Client: The target is a sulfurase from Gammaproteobacteria: MNAQARLFNRYLKNLQPGQLEWIGLRPGRKEPMRIVEQATAIEGLGFEGDHRSQKTPGSARQITLISQEYIQLIEQLIQKPIQPEMLRRNLVLSGINLHALRHQKFQIGDAIFEATAQCHPCGRMEKVLGENGVAAMLGHGGLCAKILQSGKIKLSDPVIKLSGE

The starting minibinder is: GLSEEQREAIRAAQEVLMEAMFGIDDELDEDEFIAALMKFFQTGKHRAVKDALGLSDEQMSRAFRIALRTDYNLTPEQIEAILAQ

The predicted pose of the binder on its target:
Amino acid sequence: MNAQARLFNRYLKNLQPGQLEWIGLRPGRKEPMRIVEQATAIEGLGFEGDHRSQKTPGSARQITLISQEYIQLIEQLIQKPIQPEMLRRNLVLSGINLHALRHQKFQIGDAIFEATAQCHPCGRMEKVLGENGVAAMLGHGGLCAKILQSGKIKLSDPVIKLSGE
Amino acid sequence: GLSEEQREAIRAAQEVLMEAMFGIDDELDEDEFIAALMKFFQTGKHRAVKDALGLSDEQMSRAFRIALRTDYNLTPEQIEAILAQ
């Protein structure tokens, strides 16, 4: 557990569950996302059907996620609607502060994840979102995570932060 | 704790890494991502920051190790490969 997590651990014990709002799979880079209602998380790899799941096990970047609240903030900053597939993250969560999940374990459906690095907005987002898109996403690009336990997840599943032990 | 000088070095390392991330596709697999970071370090932009702050190579390398580990969750082996550039 990193120093930030230890400092705030007592304040995070009773975090209210979030909700899984949206699931997208990326069959290949630059290929359109497949929007699905359920997915299978594969321990150490990623989501079945996502291009990252075909890589060497153990990456800190097996899946990516963002919050509905971050999307709404970015929309306000750029004054344009955003469809989740434009951002190419796998999951959209709601009702939970992503900073509270960073470096924490969390459960969705039958799968357990550990949030890792922040997702950076690369220069591609300026083309996708338009002028100021990268700037609007700074600090709000979402999180990467790894899968600690395989399992199925589906829309509306609660997102539950597990204790830091 | 960290001295003020080390905190300044860490902030500078974070800014250099943010510049690198702007140019690196966020969908690269892990090996490609590490290779892209190595290529960025080959440009020498990180050394210009060290010189501007008046820091030793050791101080700046320590700052990058901290930033790469904490902000990007890289392993020690990956970090040393990047810093060897």

Consultant: All structures and outcomes here are computed predictions, not laboratory measurements.

Client: The first design makes L28→Q and L74→R in the binder's loops. L28 grazes the target's R29 and R52, and L74 its R61. What happens?

Consultant: The pair is predicted to be very harmful, so the starting design remains the baseline. No reliable binding pose emerges. Such light contacts hardly explain that; perhaps the leucines support the binder's own fold.

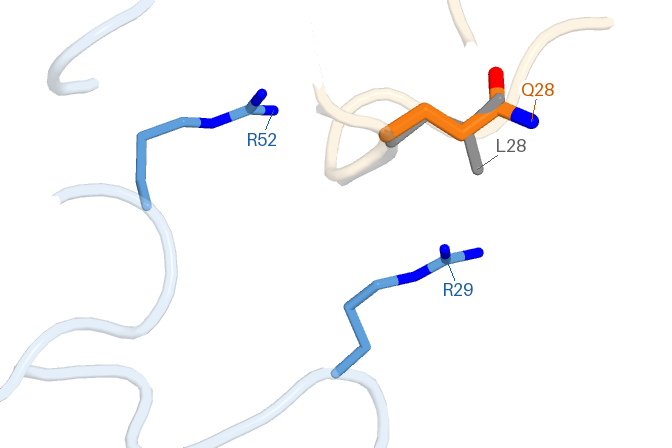
L28→Q near target R29 and R52, with the old side chain gray, the new one orange and target residues blue. Here and below, any dashes link polar atoms that lie close in one sampled model; the text goes by what most predictions agree on, which may be fewer bonds.

Client: What about E27→Y, D29→T and F33→E? In the binder's loop, E27 touches target R29, hydrogen-bonds to H51 and salt-bridges R88, while D29 pairs with target K55. F33, in helix 2, rests against target R61.

Consultant: This design underperforms badly in silico, with no dependable placement. It probably suffers from removing two acids that face positive charges, though the lost aromatic contact may also matter.

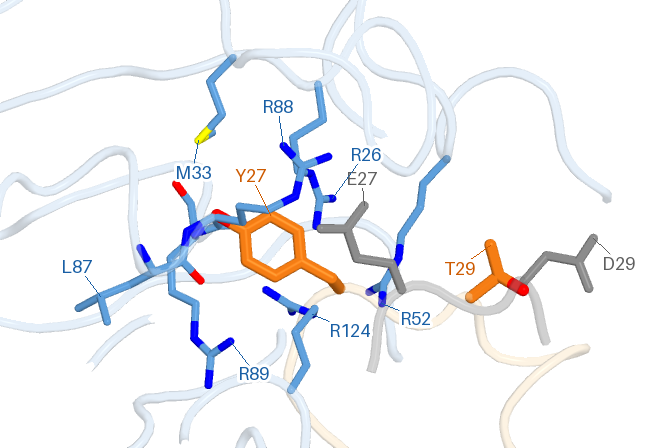
E27→Y and D29→T laid onto the earlier pose, near target R52, R88, R89 and R124.

Client: And F22→S with E32→W? F22, in helix 1, lies against target V134 and shares a backbone hydrogen bond with G123. E32, in helix 2, salt-bridges target R29.

Consultant: Together they are predicted to weaken binding greatly, and the pose becomes uncertain. Serine offers little to a hydrophobic patch and tryptophan cannot form a salt bridge, so either could be responsible.

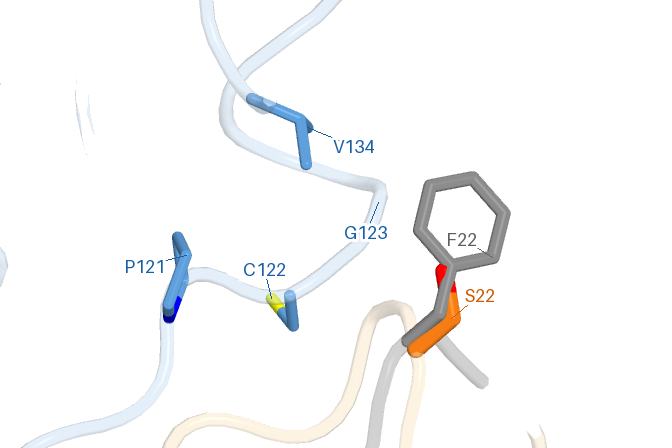
F22→S laid onto the earlier pose, beside target G123 and V134.

Client: Suppose those same residues, facing target V134 and R29, get F22→W and E32→R instead?

Consultant: The modelled interface deteriorates, and the binder sits differently. W22 now lies against target H120 and L138, while R32 finds no lasting partner. The larger ring may not fit the old site, and target R29 may repel the arginine.

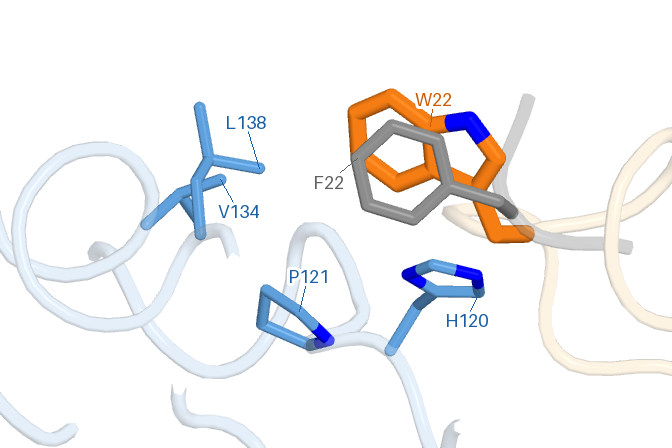
F22→W with the old binder laid onto the new pose, near target H120, V134 and L138.

Client: How do M21→G and N73→D fare? M21, in helix 1, touches target H120, and the loop residue N73 touches target T116.

Consultant: They are predicted to impair binding, and no trustworthy arrangement appears. Glycine removes the side chain that meets the histidine and may loosen the helix, but its effect cannot be separated from the aspartate's.

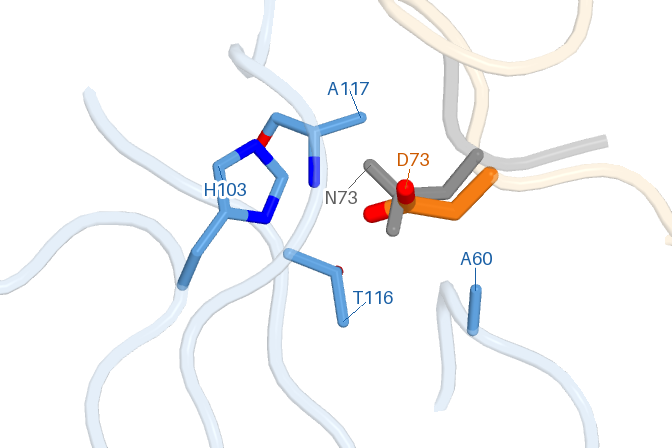
N73→D near target A60, H103, T116 and A117.

Client: Take E27→D and N73→E, then. The binder's E27 reaches target R29, H51 and R88, and its N73 sits against target T116.

Consultant: In silico, this underperforms by a wide margin and leaves the pose unresolved. Aspartate keeps the charge but is shorter, so reach may matter at position 27. The new acid at 73 is another possible cause.

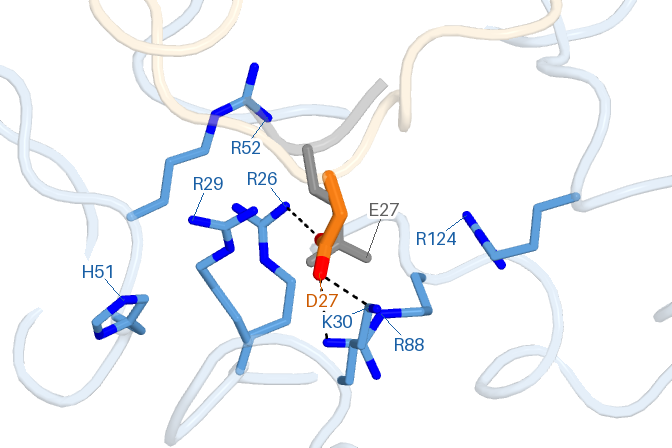
E27→D among target R29, H51, R88 and R124.

Client: What of M21→N and E32→Y, which replace the binder's contact with target H120 and its salt bridge to target R29?

Consultant: The combination is predicted to be severely harmful. There is no credible pose to inspect, but giving up a nonpolar contact and a charge pair together is a plausible reason.

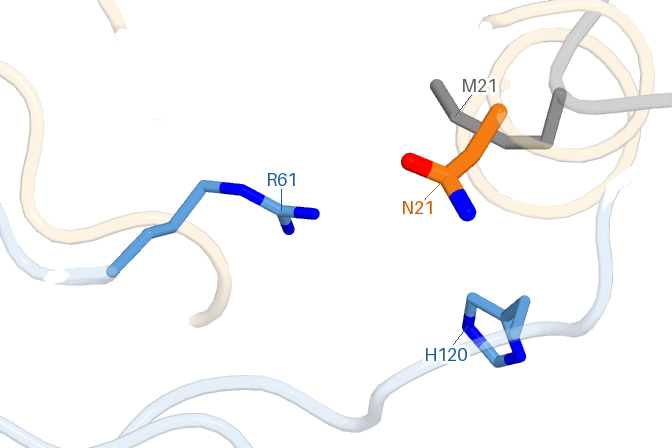
M21→N beside target R61 and H120.

Client: Another design combines E27→A, L28→I and F33→H. E27 bonds to target H51 and R88, L28 brushes target R29 and R52, and F33 leans on target R61.

Consultant: These edits are predicted to impair binding sharply, with no clear docking position. Alanine cannot make the glutamate's polar bonds, which is my main suspicion, although nothing isolates it.

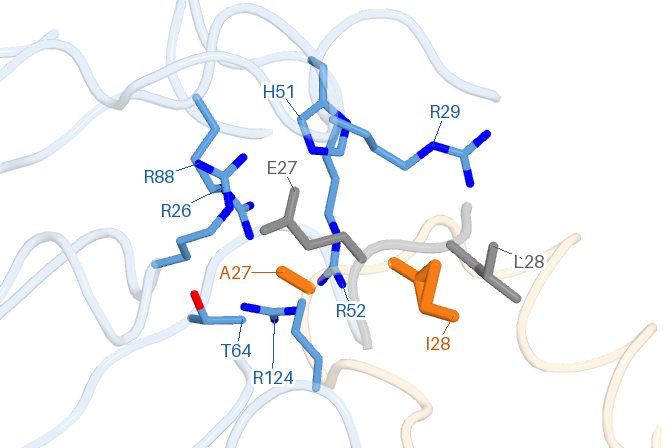
E27→A and L28→I laid onto the earlier pose, near target R29, H51, R52 and R88.

Client: And M21→A, F33→L and Y72→R? M21 meets target H120 and F33 meets target R61, which also bonds to the backbone of the binder's Y72 in helix 4.

Consultant: The design underperforms in silico, and its placement is doubtful. The smaller side chains may cover the target less well, and the new arginine may be unwelcome near target R61.

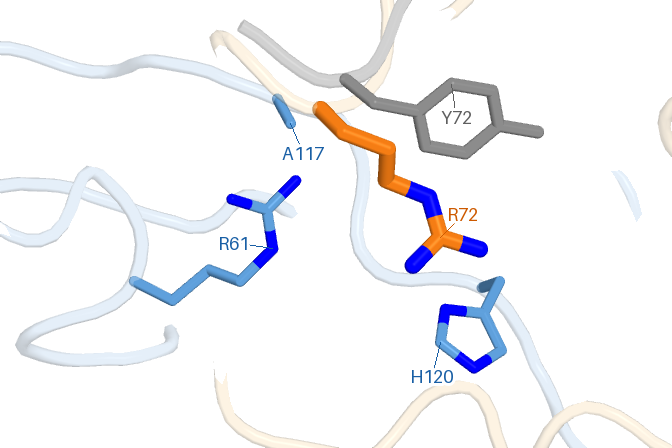
Y72→R laid onto the earlier pose, near target R61, A117 and H120.

Client: Still on the starting design, what do F22→I and D26→S do? F22 contacts target G123 and V134. The loop residue D26 salt-bridges target R89 and R124, touches H120 and C122, and bonds through its backbone to R52.

Consultant: They are predicted to strengthen binding, and this becomes the baseline. I22 preserves both contacts, while S26 retains only the backbone bond. Elsewhere, the binder's E27 gains a salt bridge to target R124, and its T70 a backbone bond to target H103. Its D71 trades a backbone bond to target R102 for a salt bridge, and its E30 stops pressing against target S59. These rearrangements may outweigh the lost charge pairs, or isoleucine may simply fit better.

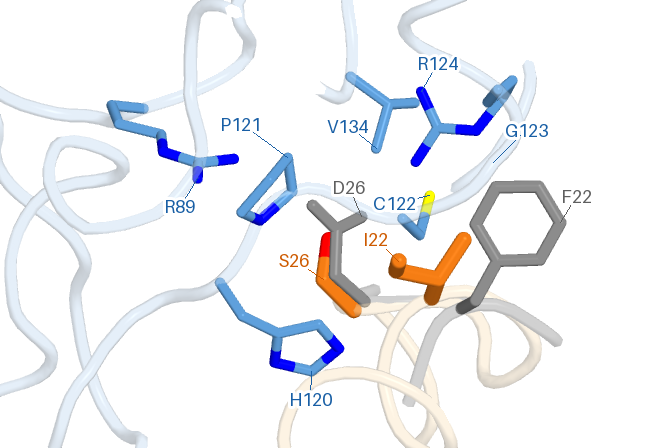
D26→S and F22→I near target R89, G123, R124 and V134.

Client: What about T70→E and N73→A? T70, in helix 4, bonds through its backbone to target R102 and H103. N73 now touches target A60 and T116 and hydrogen-bonds to the latter's backbone.

Consultant: The modelled interface improves, and both edits carry forward. E70 keeps the backbone bonds and adds contact and a hydrogen bond with target N2. A73 still rests on target T116. Glutamate's longer reach may help, and the old hydrogen bond at 73 seems dispensable.

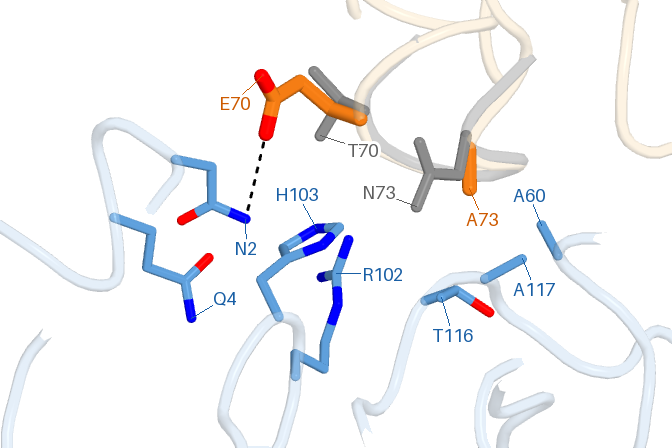
T70→E and N73→A near target N2, R102, H103 and T116.

Client: Now consider M18→Q, I24→E and E32→L. M18, in helix 1, lies against target L138, the loop residue I24 skims target C122, and E32 pairs with target R29.

Consultant: This set is predicted to weaken binding markedly, and no convincing pose remains. The lost salt bridge could contribute, as could another charge in an already acidic loop.

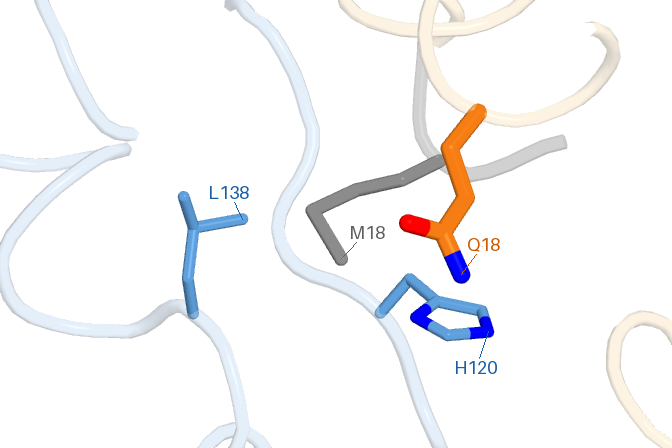
M18→Q beside target H120 and L138.

Client: How about M18→V, D25→F and E32→M? Besides the contacts with target L138 and R29, that involves the salt bridge from the binder's loop residue D25 to target R124.

Consultant: It underperforms heavily in silico, without a reliable placement. Two acids facing arginines become hydrophobic, which probably suits this charged surface poorly.

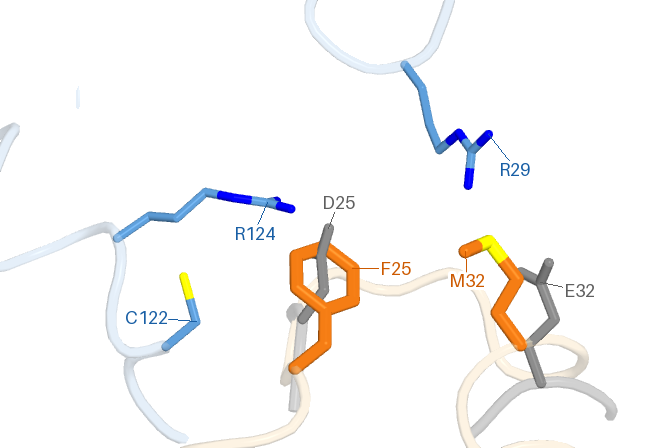
D25→F and E32→M near target R29, C122 and R124.

Client: What follows from D29→A, D71→T and A73→R? D29 salt-bridges target K55. D71, in helix 4, salt-bridges target R102 and has backbone and side-chain hydrogen bonds with Q118. A73 touches target T116.

Consultant: The modelled interface deteriorates, so the baseline stays. A29 still touches target K55 and T71 keeps the backbone bond to target Q118, but both salt bridges and the side-chain bond go. R73 lies along target A60, H103 and T116 and pairs with E114. Target R29 switches from the binder's E32 to its D25, and a backbone bond is gained with target R52 and lost with H103. The new contacts apparently do not repay the loss of the two acids.

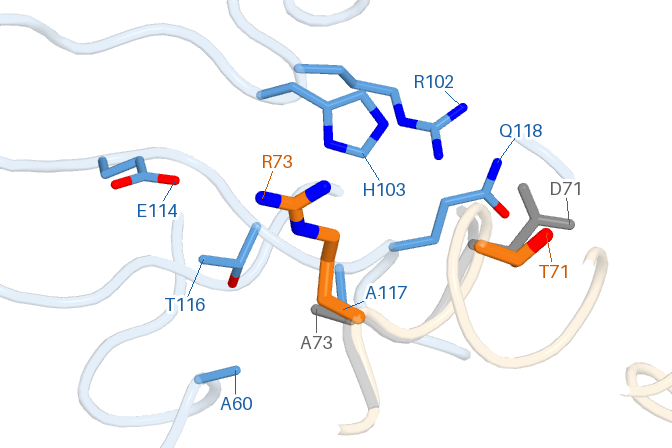
A73→R and D71→T near target R102, E114, T116 and Q118.

Client: And E15→Q, M18→Q and S26→N? E15, in helix 1, has no persistent partner, M18 touches target L138, and S26 has its backbone bond to target R52.

Consultant: The trio is predicted to be helpful and joins the baseline. Q15 still has no steady contact, and Q18 stays against target L138. N26 keeps the backbone bond and adds hydrogen bonds to target R124 and the backbone of H120. An amide can both donate and accept hydrogen bonds, making N26 a likely contributor, though the edits are not separated.

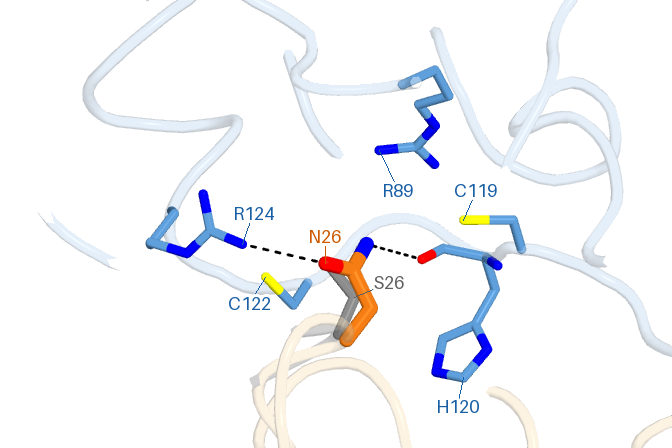
S26→N near target R89, H120, C122 and R124.

Client: What happens with I22→R and N26→D? I22 contacts target G123 and V134, and N26 bonds to target R52, H120 and R124.

Consultant: They are predicted to impair binding and are not kept. R22 retains its contacts and salt-bridges target E126. D26 holds on to target R52 and salt-bridges R89 and R124, and the binder's E27 settles against target R88. However, target H120 loses its hydrogen bonds with position 26 and the binder's M21 backbone. Those may be worth more than the added charge pairs, or arginine may sit poorly against target V134.

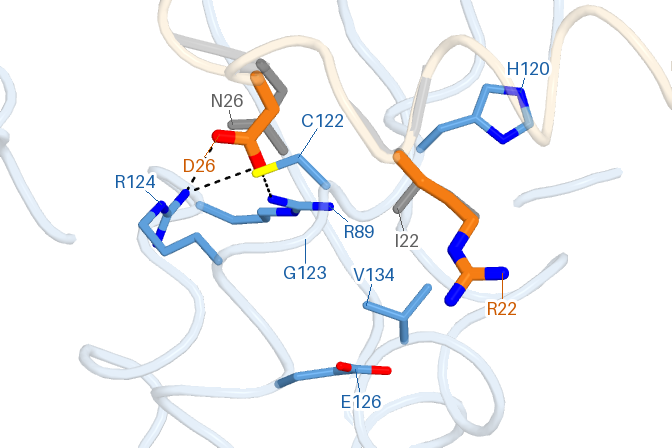
N26→D and I22→R near target R89, H120, R124, E126 and V134.

Client: Which design is best overall?

Consultant: The one carrying E15→Q, M18→Q, F22→I, D26→N (by way of serine), T70→E and N73→A. It far outperforms the start in silico, and its interface is predicted with confidence: GLSEEQREAIRAAQQVLQEAMIGIDNELDEDEFIAALMKFFQTGKHRAVKDALGLSDEQMSRAFRIALREDYALTPEQIEAILAQ

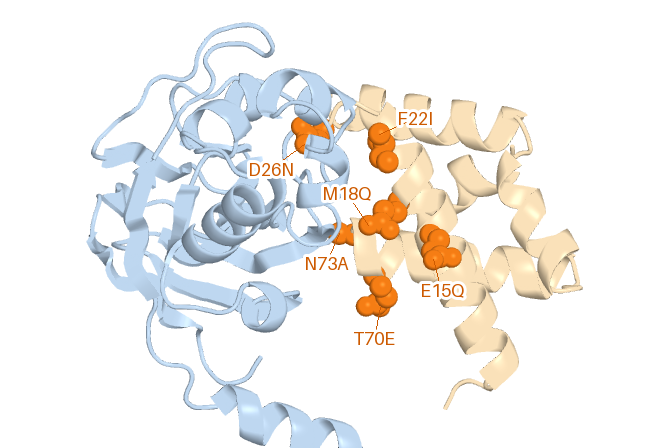
The final complex, with the target pale blue, the binder pale orange and side chains that differ from the start as orange spheres.

Client: So what does this target want from a binder?

Consultant: The predictions favor acids facing its many positive charges: the binder's D25 at target R124, E27 at R88 and R124, D29 at K55, E30 at R61, E32 at R29 and D71 at R102. Binder position 26 is the exception, where the best design has a neutral asparagine bonding to target H120 and R124.

They also favor nonpolar contacts from the binder's M21 to target H120, I22 to V134 and F33 to R61. Glutamine is accommodated at binder position 18 and a small alanine at 73, while the backbone of positions 70 to 72 supplies further hydrogen bonds.

They argue against shortening or replacing the binder's E27, stripping its other paired acids, shrinking its M21, or putting serine, tryptophan or arginine at 22. New salt bridges alone do not ensure a better prediction. Since every design changes several residues, each preference is an inference from combined edits.